# Side-chain substitutions in a minibinder against a bacterial N-glycosidase

The site on this bacterial N-glycosidase is a mostly helical surface where leucines and a proline lie alongside glutamates, glutamines and other polar residues. A binder at such a site has to displace water from the hydrocarbon while leaving polar groups either solvated or paired, and it has to do so with side chains that fit the available space.

The target sequence was: MSRSSSQSERFLFFYRDASPFSQWYPASFELEGQQFTSAEQYMMYGKAQLFGDRDIAARILQADHPRQQKALGRQIQRFDDELWNREAKNIVYRGNHAKFTQNPELLLVLLATAGQTLVEASPTDRIWGIGLSEDDPRIHQRATWRGTNWLGEVLTQLREDLLSQV

The starting minibinder, 79 residues long, was: DKDEEKLLKLMKKFGRLIKKLSKAKDKKERKELKKKANKAAKKIKKGAKKNSDNEDLPRIVKAVLRYFKKILRKVKKRQ

The predicted pose of the binder on its target:
Amino acid sequence: MSRSSSQSERFLFFYRDASPFSQWYPASFELEGQQFTSAEQYMMYGKAQLFGDRDIAARILQADHPRQQKALGRQIQRFDDELWNREAKNIVYRGNHAKFTQNPELLLVLLATAGQTLVEASPTDRIWGIGLSEDDPRIHQRATWRGTNWLGEVLTQLREDLLSQV
Amino acid sequence: DKDEEKLLKLMKKFGRLIKKLSKAKDKKERKELKKKANKAAKKIKKGAKKNSDNEDLPRIVKAVLRYFKKILRKVKKRQ
């Protein structure tokens, strides 16, 4: 059975570091023998590792704030857009899997969103968000979004994977 | 819906209890947190039965209780 594009899809919008779904939300977790303080830190660390930039990777682990970690991610040597685009969602999924499964209160917040598609209402991010702010009426229809919502997509899939596990 | 909102608040409280339990090093503290967590789990089961209108609630509650059982097994193994 297929749902047409006219079927009402329920959206849950989130934006910025106060939301538990934001990459910048403070959350401690361990992955690959390292400690992380946010999903952003893991994302930038994974990006640096993907391109073999050991210096930037080490500096990301030492940076205290997602702003610094993101800025370091822009300095990665030998960056390749195509490789990053292929691997980015998997890297973000792995970081968020650790973030939510190692922080039970966040896990319950994520699971409680069942039945809704998570949507990052970022006016400036057209890849991870939808390129529109929460107060823009175009957010309510997927057809009028200005971005691909990769973060919302990853988080929605992560939730469904966790709900389906025994 | 007030009943659904109450259940979601209870599940958030449950998550905080589970986090505290997973970190507790003191045997007396772990015993008290287990008692509170078990009480919260019973209320969640009861609340889920009353809230049949939300089609997703049964699978949310199933997943929540599954993670609670995993934490209890980990805590038992550390003793």

Every statement about binding here rests on the scoring of interfaces in predicted structures, so neither structures nor outcomes were measured. Each mutant carried one substitution and was compared with the reference, the best design up to that point. Residues of the N-glycosidase are marked as the target's, and all others belong to the binder.

## 1. Y67F

Y67F, in helix 3, left predicted affinity about the same. The tyrosine had rested against target L107, and the phenylalanine kept that contact while also reaching target T101 and L162. Elsewhere, I18 lost touch with target P104, and K19 lost its hydrogen bond to target N103. The hydroxyl appeared dispensable, but removing it brought no advantage, and the starting design remained the reference.

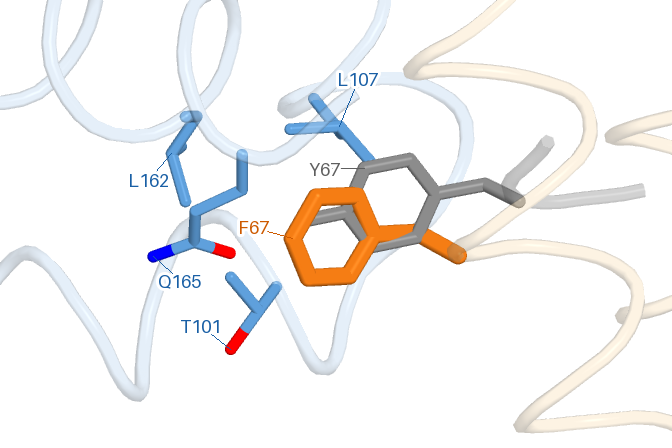
Y67F, with the old side chain in gray, the new one in orange, and target T101, L107, L162 and Q165 in blue. Here and below, any dashes link polar atoms that lie close in one sampled model; the text counts only contacts that most of the models share.

## 2. I60K

With I60K in helix 3, the mutant ranked far worse. The isoleucine had sat against target L111, A112 and A114, whereas the lysine mutant could not be placed on the target with any confidence. Those nonpolar side chains offer nothing to compensate a charge taken out of water, which probably explains the result. I60 was kept.

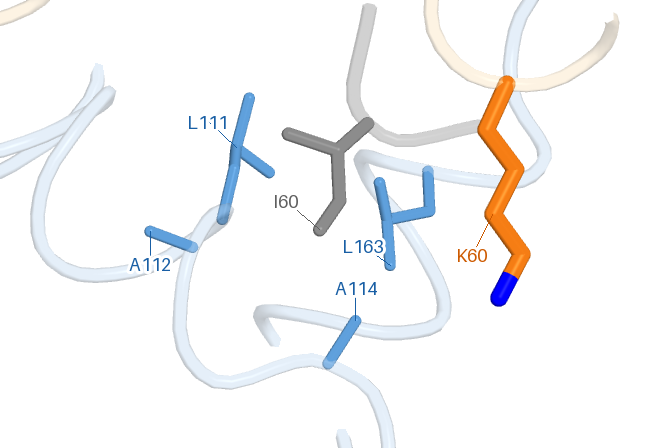
I60K laid onto the earlier design's pose, beside target L111, A112, A114 and L163.

## 3. L8M

The helix 1 substitution L8M was predicted to bind better, and this mutant became the reference. Leucine had only grazed target A112, while methionine settled against target L108. Its longer, unbranched side chain may have reached the hydrophobic surface more easily. The gain came despite the loss of hydrogen bonds from K19 to target N103 and from R66 to the backbone of target L162.

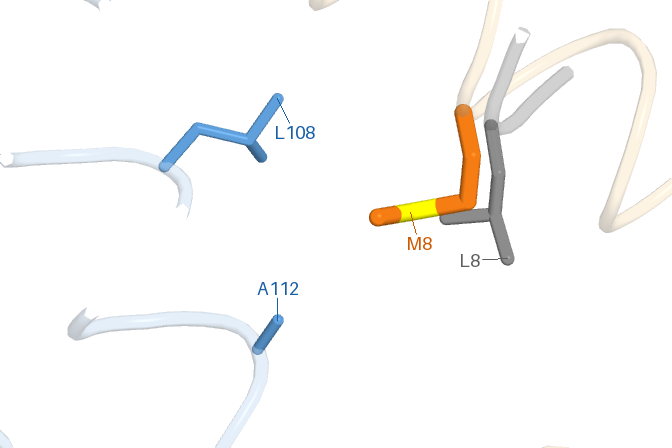
L8M near target L108 and A112, with the old binder laid onto the new pose.

## 4. I18F

Predicted affinity was far lower after I18F in helix 1. The isoleucine had made only light contact with target P104 in the reference, and the phenylalanine found no stable partner. M8 and K12 both came away from target L108, although V64 gained that leucine and R66 regained its backbone hydrogen bond with target L162. The bulky ring may have disturbed how helix 1 lay on the target, and it was not retained.

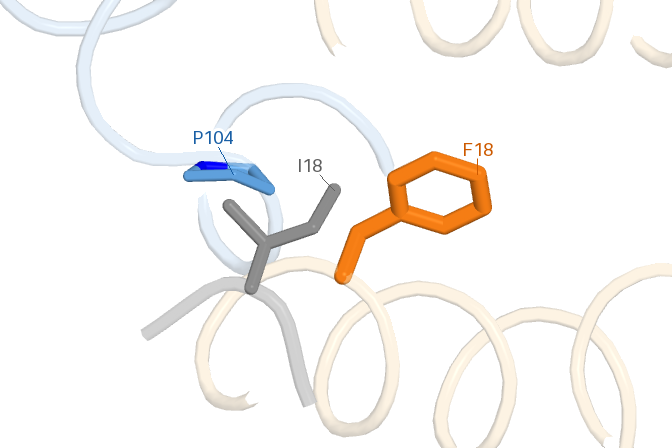
I18F shown with target P104.

## 5. R66G

R66G, in helix 3, ranked about level with the reference and was not adopted. Arginine had leaned on target Q165 and hydrogen-bonded to its backbone, while glycine merely brushed target V166. Meanwhile K62 formed a hydrogen bond to the backbone of target V166, and Y67 also met that residue. Either the arginine's contacts were worth little or its neighbors made up for them.

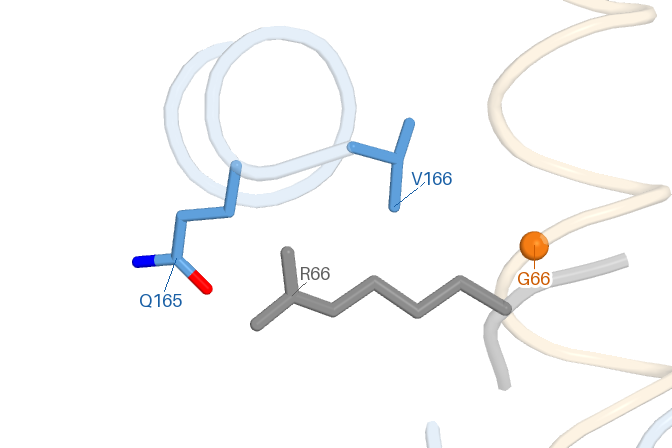
R66G next to target Q165 and V166.

## 6. D56L

The modelled interface neither improved nor deteriorated appreciably with D56L in helix 3. Leucine lay against target A114, as aspartate had. I60 picked up target L163 and F68 picked up target L108, which M8 lost. Extra hydrophobicity at this position seemed to offer no net benefit, so D56 stayed.

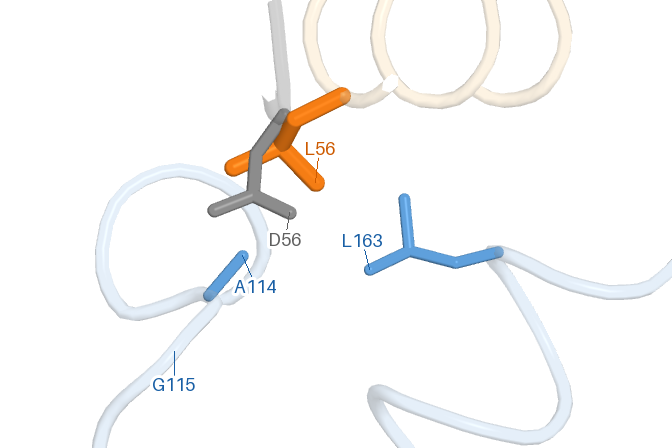
D56L with target A114, G115 and L163.

## 7. Y67K

The Y67K mutant was predicted to bind far worse and was discarded. In the reference, this helix 3 tyrosine covered target T101, L107 and L162, but with lysine no reliable binding pose emerged. Since phenylalanine had been tolerated, the aromatic ring was probably what mattered. A flexible, charged chain is a poor replacement for a broad nonpolar face against leucines.

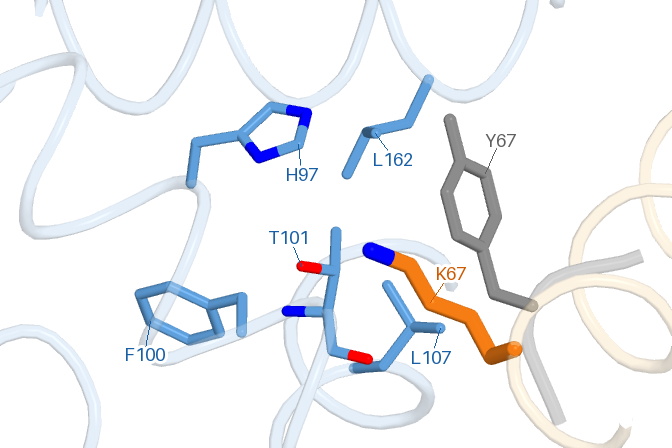
Y67K laid onto the earlier design's pose, among target H97, F100, T101, L107 and L162.

## 8. R78Q

R78Q, in the loop at the binder's C-terminus, raised predicted affinity and joined L8M in the reference. Arginine had formed a salt bridge with target E30, whereas glutamine made no persistent contact with the target. R66 also stopped packing against target Q165. These losses do not explain the gain, though they show that a modelled salt bridge is not always worth preserving.

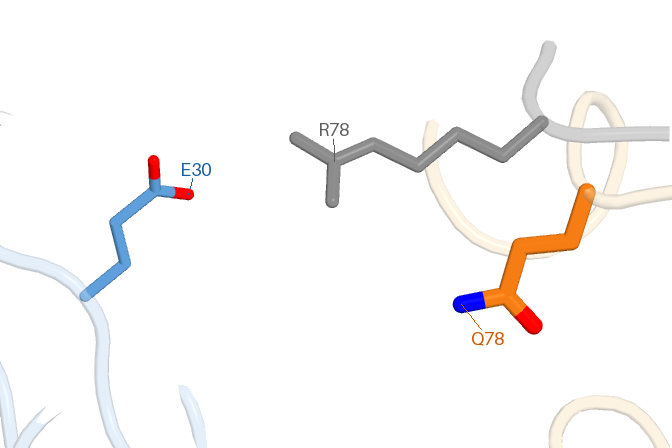
R78Q shown with target E30.

## 9. F68Y

The modelled interface deteriorated with F68Y in helix 3, and F68 was retained. Phenylalanine had nestled against target P104 and L107, but tyrosine held no lasting contact and the binder shifted. M8 and K12 left target L108, and K62 left target V166. In the new pose A63 met target L163, Y67 met target P104, and R66 hydrogen-bonded to the backbone of target Q165. The added hydroxyl was probably too polar or too large for the space the ring had occupied.

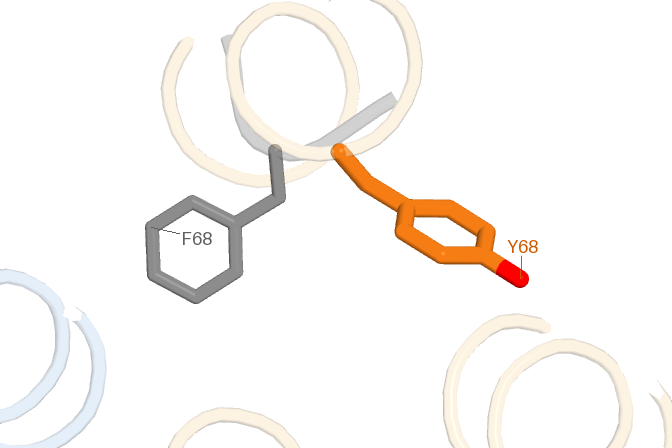
F68Y with the old binder laid onto the new pose and no target residue close enough to be drawn.

## 10. I18M

I18M ranked far worse than the reference and was dropped. Methionine touched target P104 just as isoleucine had, so the local contact did not account for the result. Farther along helix 1, however, M8, M11 and K12 all lost target L108, while in helix 3 A63 gained target L163 and V64 gained target L108. As with phenylalanine, the pattern suggested that isoleucine's compact, branched shape helped seat helix 1.

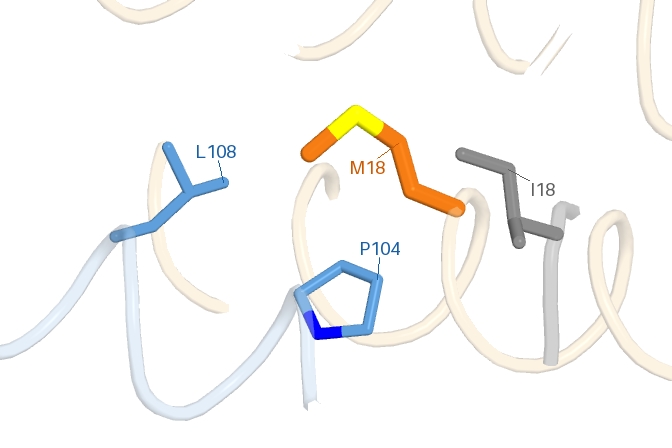
I18M beside target P104 and L108.

## 11. R16Q

Predicted affinity was essentially unchanged by R16Q in helix 1. Arginine had only skimmed target E105, and glutamine had no consistent contact. The positive charge apparently contributed little, as is common where opposite charges remain surrounded by water. The reference kept R16.

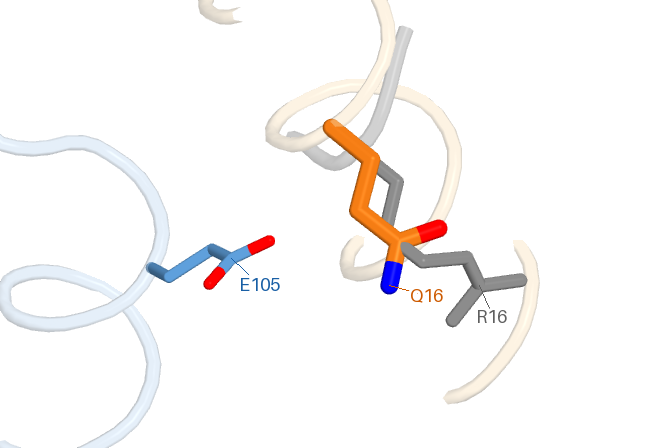
R16Q shown with target E105.

## 12. F68P

With F68P, the design was predicted to bind far worse, and the reference stood. Proline kept the contact with target P104 but did not reach target L107. I18 also lost target P104 and A63 lost target L111, while new contacts joined R16 to target E105 and V64 to target L108. Proline is much smaller than phenylalanine and lacks the backbone NH needed for helical hydrogen bonding, so it may have both left a gap and distorted helix 3.

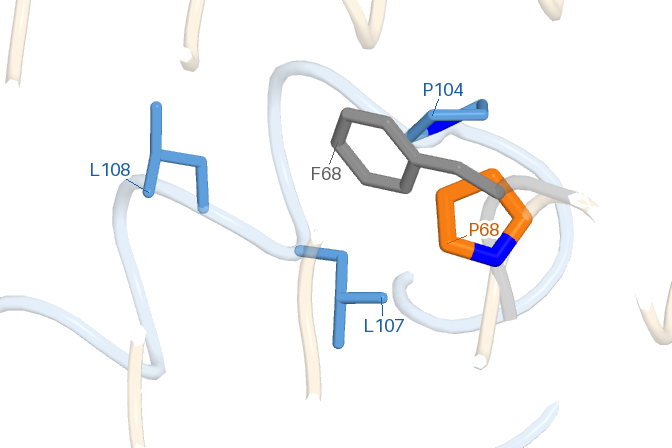
F68P facing target P104, L107 and L108.

## 13. A63V

The modelled interface improved with A63V in helix 3, which was carried forward alongside L8M and R78Q. Alanine had contacted only target L111, whereas valine also engaged target L107, L162, L163 and V166. Its extra methyl groups plausibly filled spare room among these aliphatic side chains. Elsewhere, R59 gave up a salt bridge with target E160 and came to rest on target V166. F68 gained target L108 and M8 lost it, so the contact seen with L8M was evidently not indispensable.

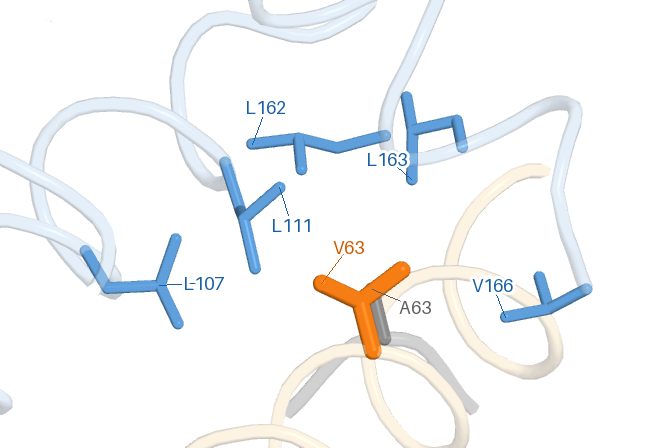
A63V among target L107, L111, L162, L163 and V166.

## 14. V64L

At the next position in helix 3, V64L gave far lower predicted affinity and was rejected. Valine had been in only marginal contact with target L108 and L111, while leucine pressed against both and against target L107. However, F68 lost target L107 and L108, and I71 lost target Q102, although R59 gained a hydrogen bond to the backbone of target L163. The larger side chain seemed to win its contacts by crowding out a neighbor that fitted better.

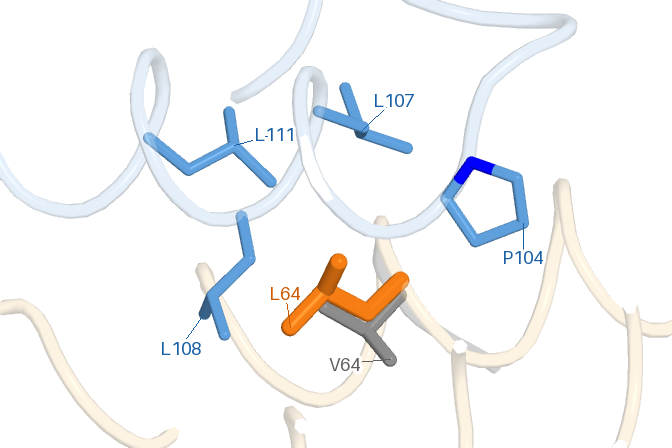
V64L with target P104, L107, L108 and L111.

## 15. R66I

R66I made no real difference to the ranking, and R66 remained. By this stage the arginine was only just within reach of target Q165 and V166, and isoleucine had a similarly faint contact with target V166. Together with the glycine mutant, this suggested that this helix 3 position was largely indifferent to size and charge.

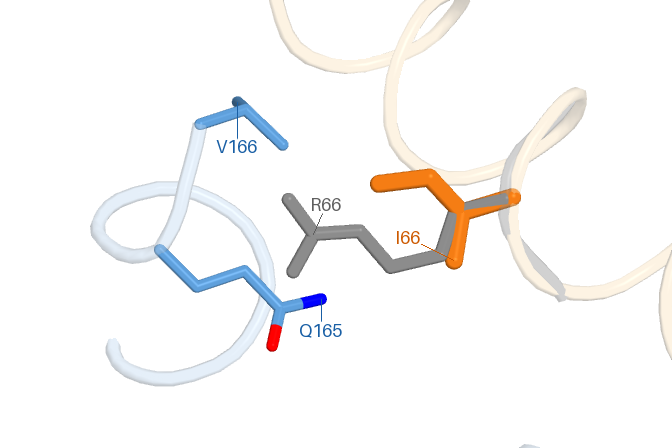
R66I near target Q165 and V166.

## 16. I18K

I18K caused the modelled interface to deteriorate sharply and was not kept. Isoleucine's packing against target P104 gave way to a hydrogen bond from lysine to the backbone of target Q102. M11 lost target L108, D56 lost target A114 and V63 lost target L107. In exchange, V64 met target L107 and L108, and R59 bonded to the backbone of target L163. Aromatic, flexible nonpolar and charged replacements had now all fared badly, pointing to a need for isoleucine's shape as well as its hydrophobicity.

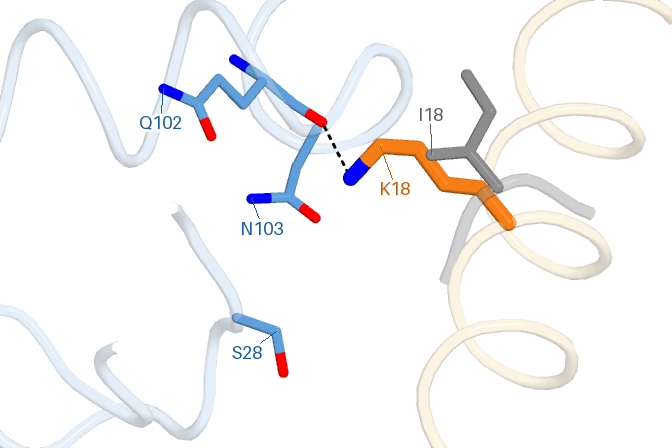
I18K near target S28, Q102 and N103, with the old binder laid onto the new pose.

## 17. F68L

The F68L mutant ranked far worse, leaving the reference as it was. Phenylalanine had spanned target P104, L107 and L108, of which leucine reached only the proline. I18 lost target P104 and V63 lost target L107, while R59 gained a backbone hydrogen bond with target L163. Because leucine is nonpolar and favors helices, the likely deficit was the reach and flat surface of the ring.

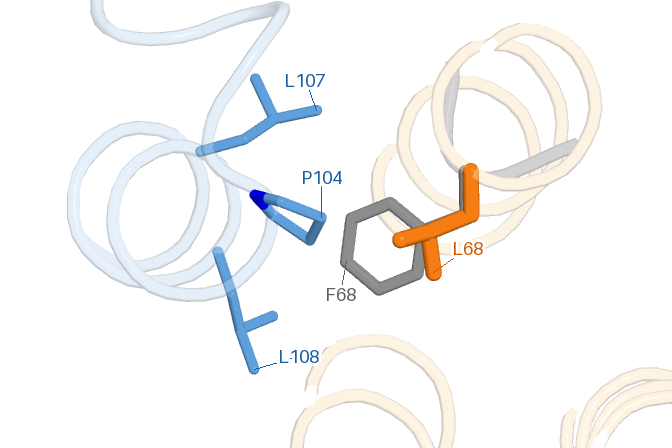
F68L beside target P104, L107 and L108.

## 18. M11Q

Predicted affinity was much lower with M11Q in helix 1, so M11 was retained. Methionine had lain against target L108, which glutamine scarcely touched. The two side chains are similar in length, suggesting that the problem was a polar amide facing a leucine that could offer it no side-chain hydrogen bond.

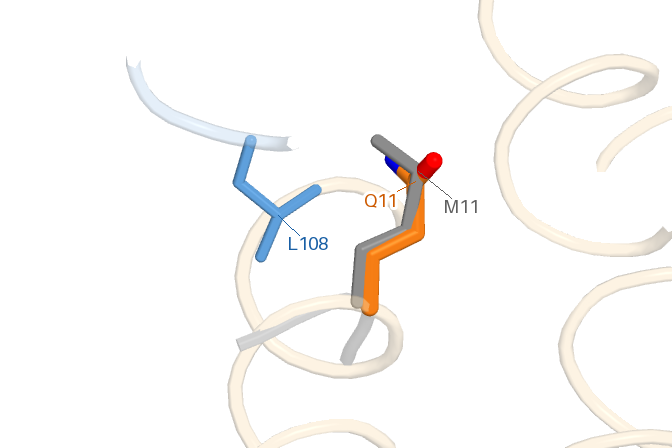
M11Q shown with target L108.

## The final design

The best design combined L8M, R78Q and A63V. It ranked far better than the starting minibinder, and its interface was predicted with confidence.

Its sequence was: DKDEEKLMKLMKKFGRLIKKLSKAKDKKERKELKKKANKAAKKIKKGAKKNSDNEDLPRIVKVVLRYFKKILRKVKKQQ

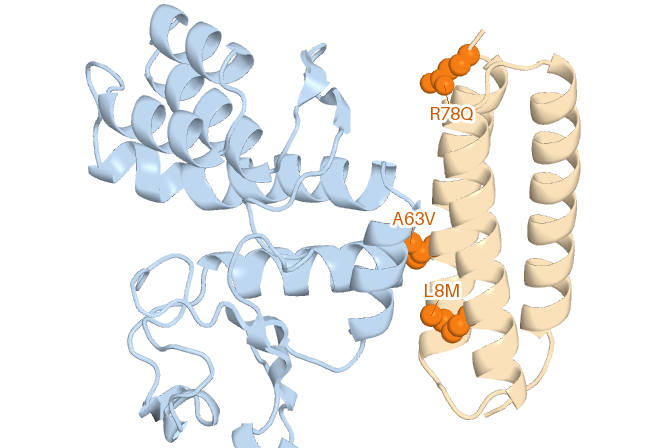
The whole final complex, with the target in pale blue, the binder in pale orange, and the side chains changed by L8M, A63V and R78Q as orange spheres.

## What this target wants from a binder

The predictions favored closely fitted nonpolar side chains on helices 1 and 3. On helix 3, that meant a hydrophobic I60 against target L111, valine rather than alanine at position 63 among the target's leucines, an aromatic ring at position 67 over target T101, L107 and L162, and phenylalanine at position 68 across target P104, L107 and L108. On helix 1, they favored M11 against target L108 and I18 against target P104. Methionine at position 8 and glutamine at position 78 were also preferred, although neither was among the final interface contacts.

The changes to avoid were lysine at positions 18, 60 or 67, a polar amide at position 11, enlargement of V64 to leucine, and changes of shape at I18 or F68, even to other hydrophobic residues. Positions 16, 56 and 66 tolerated the substitutions tried. K74 formed a salt bridge with target E30 in the final model, but its value was never tested. Overall, the predictions favored preserving the fit of the hydrophobic residues as a group over keeping any particular hydrogen bond or salt bridge.